# A minibinder against a bacterial uracil-DNA glycosylase-like protein

A tryptophan in a surface loop, followed directly by a proline, is the landmark of this site on a bacterial uracil-DNA glycosylase-like domain-containing protein. Around it lie helices bearing acidic and aromatic side chains, and a patch of leucines and valines. All structures and binding outcomes here are computational estimates, and none has been measured.

Target sequence: MAELIRLIEDIKACKLCEAHLEHGVRPVVQLNKTAKILIAGQAPGRKVHTSGIPFDDASGDRLRAWMGIDKDTFYDDSKIAILPMGFCYPGSYKGKGKSGDLPPRPECANTWHQNVLALLTQVELVLVIGQYAQDYYLDNNVTVTACVAEWEKHWPHYLPLPHPSPRNNIWLAKNTWFEADILPVLQSRVATLLTS

Starting binder sequence: MSDPDKLANMSKEELIKLVMKHEIVNFNGMLLHIYKKSDGSYVLLLTKKPDGGGMPKKINKDGVLIRKKFKKEELEKIIDKILELR

The binder has 86 residues, so higher numbers, such as the tryptophan W155, always belong to the target. Lower numbers are the binder's unless stated otherwise. Each variant is made from, and compared with, the parent sequence, meaning the best design up to that point.

## 1. Positions 35 and 45

With Y to F at position 35 and L to F at position 45, predicted binding is far weaker. In the parent sequence, Y35 extends from the second strand to lie against W151, E152 and V185 and hydrogen bond to E152, which L45 on the third strand also touches. The variant has no reliable modelled placement. Losing the hydroxyl or crowding position 45 could be responsible, but the pair cannot be separated.

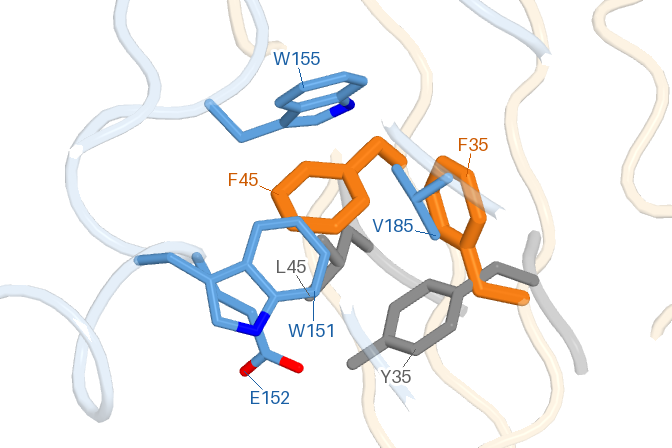
Y to F at position 35 and L to F at position 45 near W151, E152, W155 and V185, with old side chains gray, new ones orange and target residues blue. In every panel, a dashed line is a polar contact in that particular model; the text goes by what most predictions agree on, which may be fewer bonds.

## 2. Position 55

M to I at position 55 leaves predicted binding about the same. The loop methionine rests on L117 and V123, and its backbone hydrogen bonds to that of L120. Isoleucine instead meets V123, V126 and the target's L38. One set of hydrophobic contacts seems to stand in for another, and methionine stays.

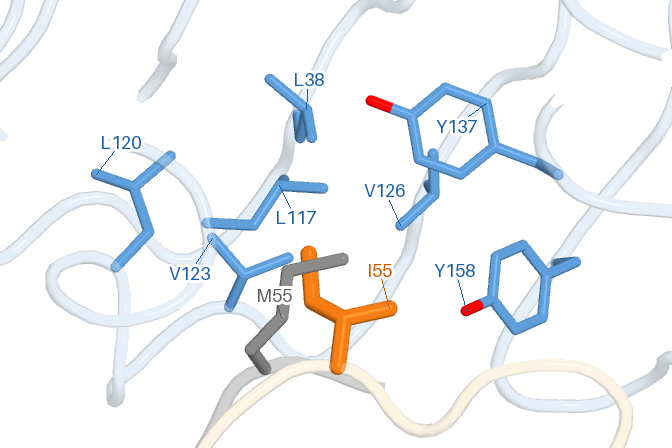
M to I at position 55, near the target's L38, L117, L120, V123 and V126.

## 3. Positions 24 and 37

Combining I to K at position 24 with K to S at position 37 makes predicted binding much weaker. I24, in a loop, nestles against W155, P156 and R189, while K37 on the second strand only grazes D181. No dependable complex emerges for the variant. A lysine may be unwelcome between nonpolar rings and a positive arginine, although the serine could contribute too.

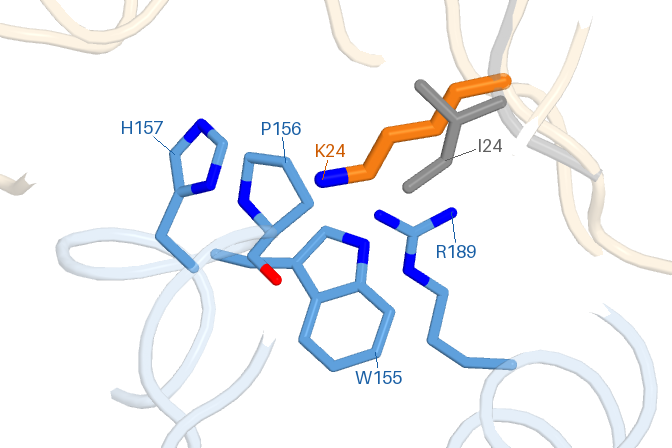
I to K at position 24 near W155, P156, H157 and R189, with the variant overlaid on the parent's pose.

## 4. Positions 28 and 33

N to K at position 28 and H to F at position 33 together give stronger predicted binding. Loop position 28 has no lasting target contact with either side chain. On the second strand, H33 touches and hydrogen bonds to W155. Phenylalanine gives up that bond but contacts both W155 and V185, and H22 gains a hydrogen bond to S188.

A nonpolar ring plausibly suits the space between tryptophan and valine, though its effect is not isolated. Both substitutions enter the parent sequence.

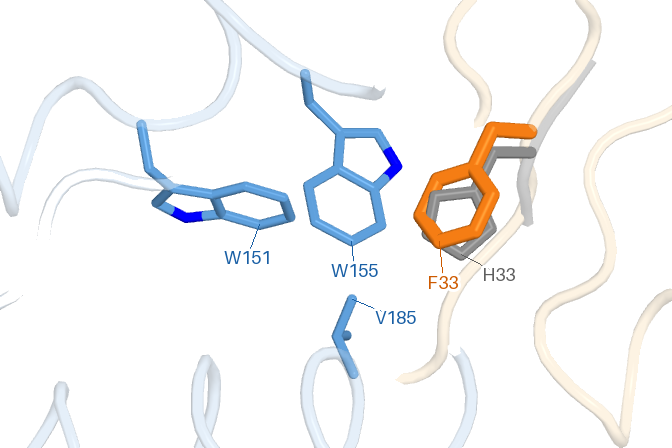
H to F at position 33, beside W151, W155 and V185.

## 5. Position 31

Predicted binding is essentially unchanged by L to G at position 31. The leucine, on the second strand, leans on P156, whereas glycine makes no persistent contact. That contact therefore appears dispensable, but with no gain the parent sequence keeps leucine.

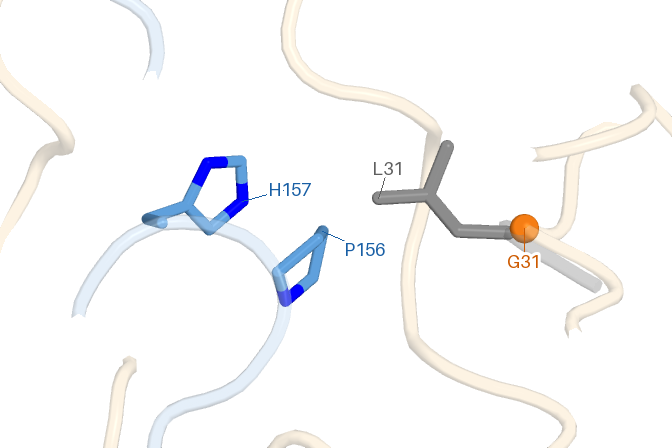
L to G at position 31, beside P156 and H157.

## 6. Position 59

I to K at position 59 strengthens predicted binding. The loop isoleucine sits against Y158. Lysine lies along L138 and D139 instead and forms a backbone-to-backbone hydrogen bond with Y137. N60 takes up contact with Y158 and D62 reaches K153, while K57 loses touch with Y136.

The benefit may come from the loop resettling to pair its backbone with the target's, since no salt bridge to D139 appears. K59 is carried forward.

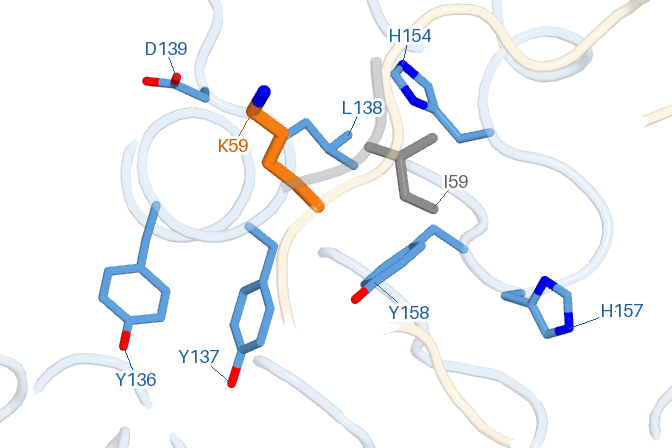
I to K at position 59, among Y136, Y137, L138, D139 and Y158.

## 7. Positions 33 and 77

When F to H at position 33 accompanies K to E at position 77, predicted binding is weaker. Histidine recovers its hydrogen bond to W155 but loses V185, and the H22 bond to S188 disappears. M55 also moves from E124 and H157 toward L117. Position 77, in the second helix, has no regular target contact either way.

This agrees with variant 4 in suggesting phenylalanine at position 33, although a second substitution again clouds the comparison. The parent sequence stands.

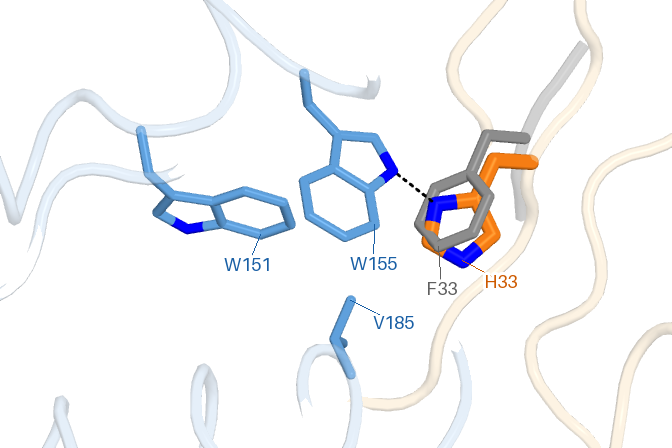
F to H at position 33, beside W151, W155 and V185.

## 8. Position 35

Y to A at position 35 weakens predicted binding. Alanine retains neither the tyrosine's packing against W151, E152 and V185 nor its hydrogen bond to E152. The surroundings adjust: F33 reaches W151, I24 meets W155 and the K21 backbone bonds to S188, while H22 leaves S188 and L31 leaves P156.

Made alone, this substitution shows that the tyrosine matters in the model, probably because it both covers nonpolar surface and satisfies an acid. Y35 is retained.

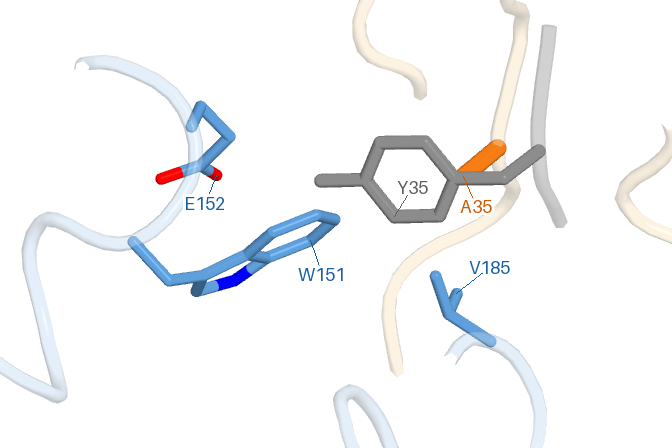
Y to A at position 35, facing W151, E152 and V185.

## 9. Position 37

K to R at position 37 makes no appreciable difference to predicted binding. In the current parent sequence, the lysine touches D181 and forms a salt bridge with it. Arginine keeps the bridge, so either positive side chain seems adequate, and lysine remains.

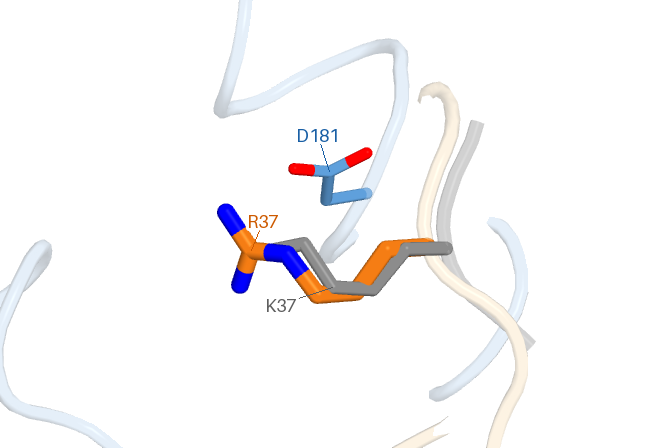
K to R at position 37, next to D181.

## 10. Position 45

Predicted binding is far weaker with L to K at position 45. Leucine packs against E152, and the lysine variant cannot be placed on the target with any confidence.

A nearby acid is evidently not enough to make a positive charge useful. Together with variant 1, this suggests that the position needs a nonpolar side chain of modest size, whether for the interface or for the binder's own fold. Leucine is kept.

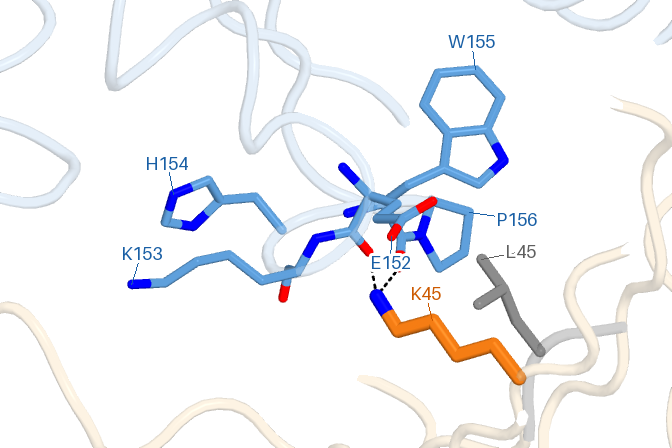
L to K at position 45, near E152, K153, H154, W155 and P156.

## 11. Position 67

R to K at position 67 yields stronger predicted binding. From the fourth strand, both side chains lie against E152 and form a salt bridge with it, so the contacts do not explain the improvement. K67 joins the parent sequence.

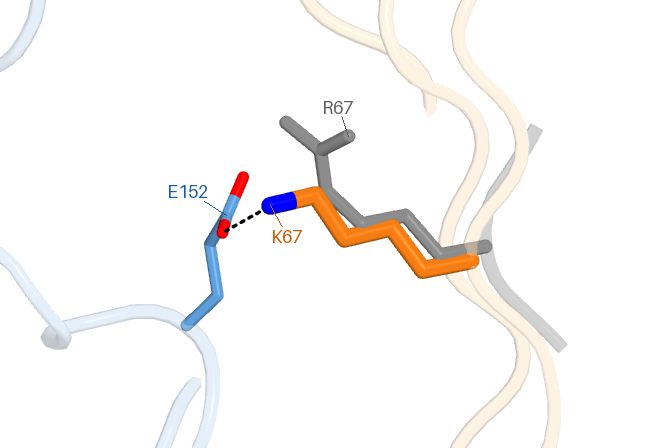
R to K at position 67, next to E152.

## 12. Positions 26 and 47

Pairing N to A at position 26 with T to A at position 47 leaves predicted binding much weaker. Position 26, on the first strand, has no stable target contact before or after. T47, on the third, skims W155 and P156, and alanine skims only W155. Farther off, P56 loses the target's L38, K58 loses Y136, and K59 loses its hydrogen bond to the D135 backbone.

The small local changes hardly account for so large a drop. One or both residues may support the binder's shape, and neither alanine is adopted.

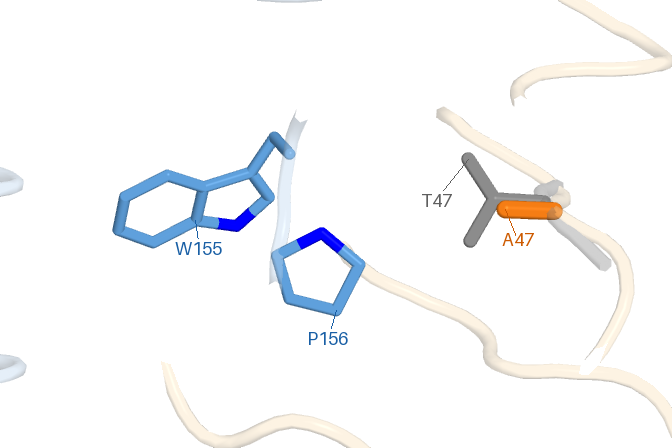
T to A at position 47, near W155 and P156.

## 13. Positions 55 and 59

The variant with M to Q at position 55 and K to R at position 59 has weaker predicted binding. M55 now spans V123, E124, H157 and Y158, whereas glutamine touches only T121. K59 hydrogen bonds to the backbone of D135, Y136 and Y137, and arginine trades this for packing and a salt bridge with D139. The backbone bond to Y158 passes from K57 to P56, and K58 leaves Y136.

The new salt bridge apparently cannot offset the lost packing and backbone bonds. Either substitution may be at fault, and both are dropped.

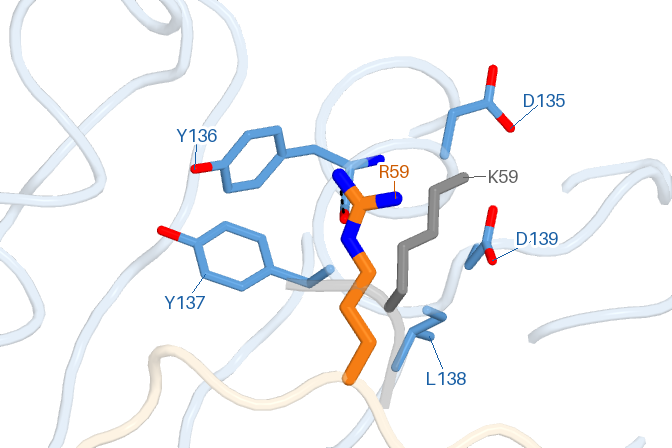
K to R at position 59, along D135, Y136, Y137, L138 and D139.

## 14. Position 56

With P to I at position 56, predicted binding holds about level. The loop proline sits on L117, L120, V123 and the target's L38. Isoleucine keeps L117 and V123 and exchanges the others for V126 and Y137, while M55 loses Y158 and V64 loses K153. The patch seems to accept either compact nonpolar residue, and proline stays.

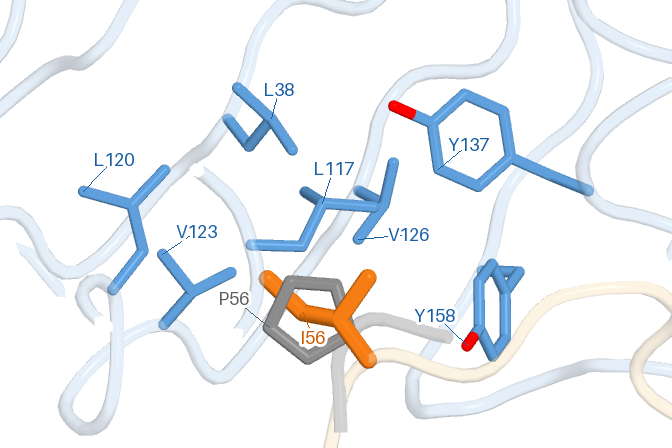
P to I at position 56, among the target's L38, L117, L120, V123, V126 and Y137.

## 15. Positions 56 and 59

P to W at position 56 plus K to R at position 59 results in weaker predicted binding. Tryptophan covers more of the patch, adding V126, Y137 and Y158, and hydrogen bonds to the backbone of L117 and L120. Arginine touches Y137 and bonds to the Y136 backbone, but lacks lysine's backbone-to-backbone pairing. K57 also loses its bond to Y158, K58 its contact with Y136, and N60 its pairing with Y137.

Broader packing seems not to compensate for a loosened loop. Both variants with R59 fare worse, but arginine is never tested alone. The parent sequence is unchanged.

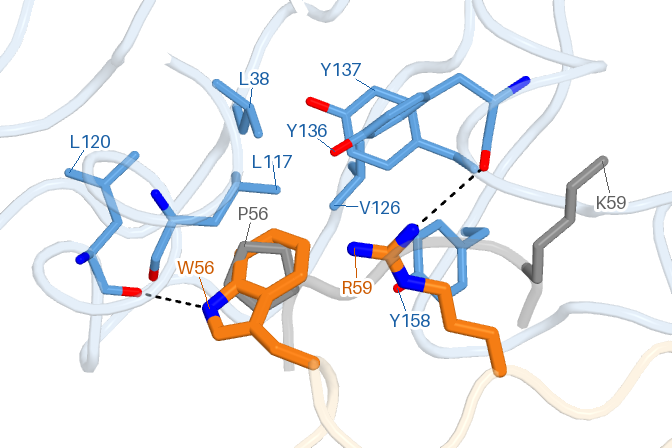
P to W at position 56 and K to R at position 59, near the target's L38, L117, L120, Y136, Y137 and Y158.

## 16. Position 24

Predicted binding stays much the same after I to V at position 24. Both side chains rest against P156 and R189, so the smaller branched residue appears sufficient. Isoleucine remains in place.

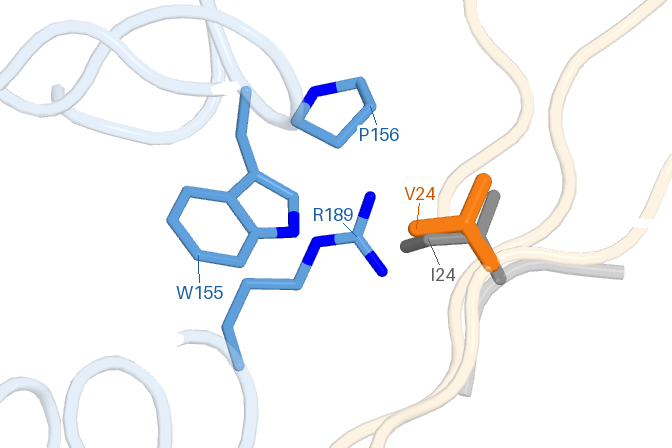
I to V at position 24, beside W155, P156 and R189.

## 17. Position 53

G to K at position 53 has no clear effect on predicted binding. Neither residue makes sustained contact with the target from this loop position, which probably explains the tolerance. Glycine is kept.

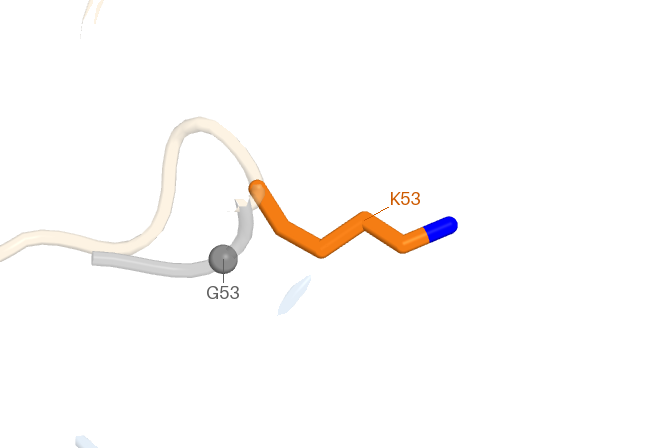
G to K at position 53, with no target residue close enough to be drawn.

## The best design

Variant 11 is the best overall, carrying N to K at position 28, H to F at position 33, I to K at position 59 and R to K at position 67. Its predicted binding is far stronger than the starting binder's, and its interface is modelled with confidence.

Final binder sequence: MSDPDKLANMSKEELIKLVMKHEIVNFKGMLLFIYKKSDGSYVLLLTKKPDGGGMPKKKNKDGVLIKKKFKKEELEKIIDKILELR

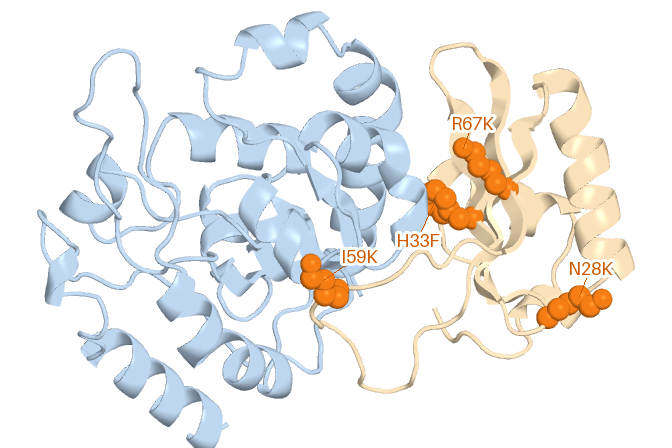
The whole final complex, with the target pale blue, the binder pale orange and side chains that differ from the start as orange spheres.

## What this target wants from a binder

The predictions favor aromatic cover over W151, W155 and V185, with tyrosine at position 35 also bonding to E152 and, less certainly, phenylalanine at position 33. Beside E152, they favor leucine at position 45 and lysine over arginine at position 67. Near D181, position 37 accepts either positive residue.

They also favor lysine at position 59, in a loop whose backbone pairs with the target's from Y136 to D139 and at Y158. Moderate nonpolar side chains suit positions 24, 55 and 56, while position 31 tolerates glycine and position 53 lysine.

The clearest things to avoid are alanine at position 35 and lysine at position 45. Paired substitutions add caution about F35 with F45, K24 with S37, A26 with A47, and R59 with Q55 or W56. In these models, an extra salt bridge or a larger hydrophobic contact does not pay when the loop's backbone hydrogen bonds are lost.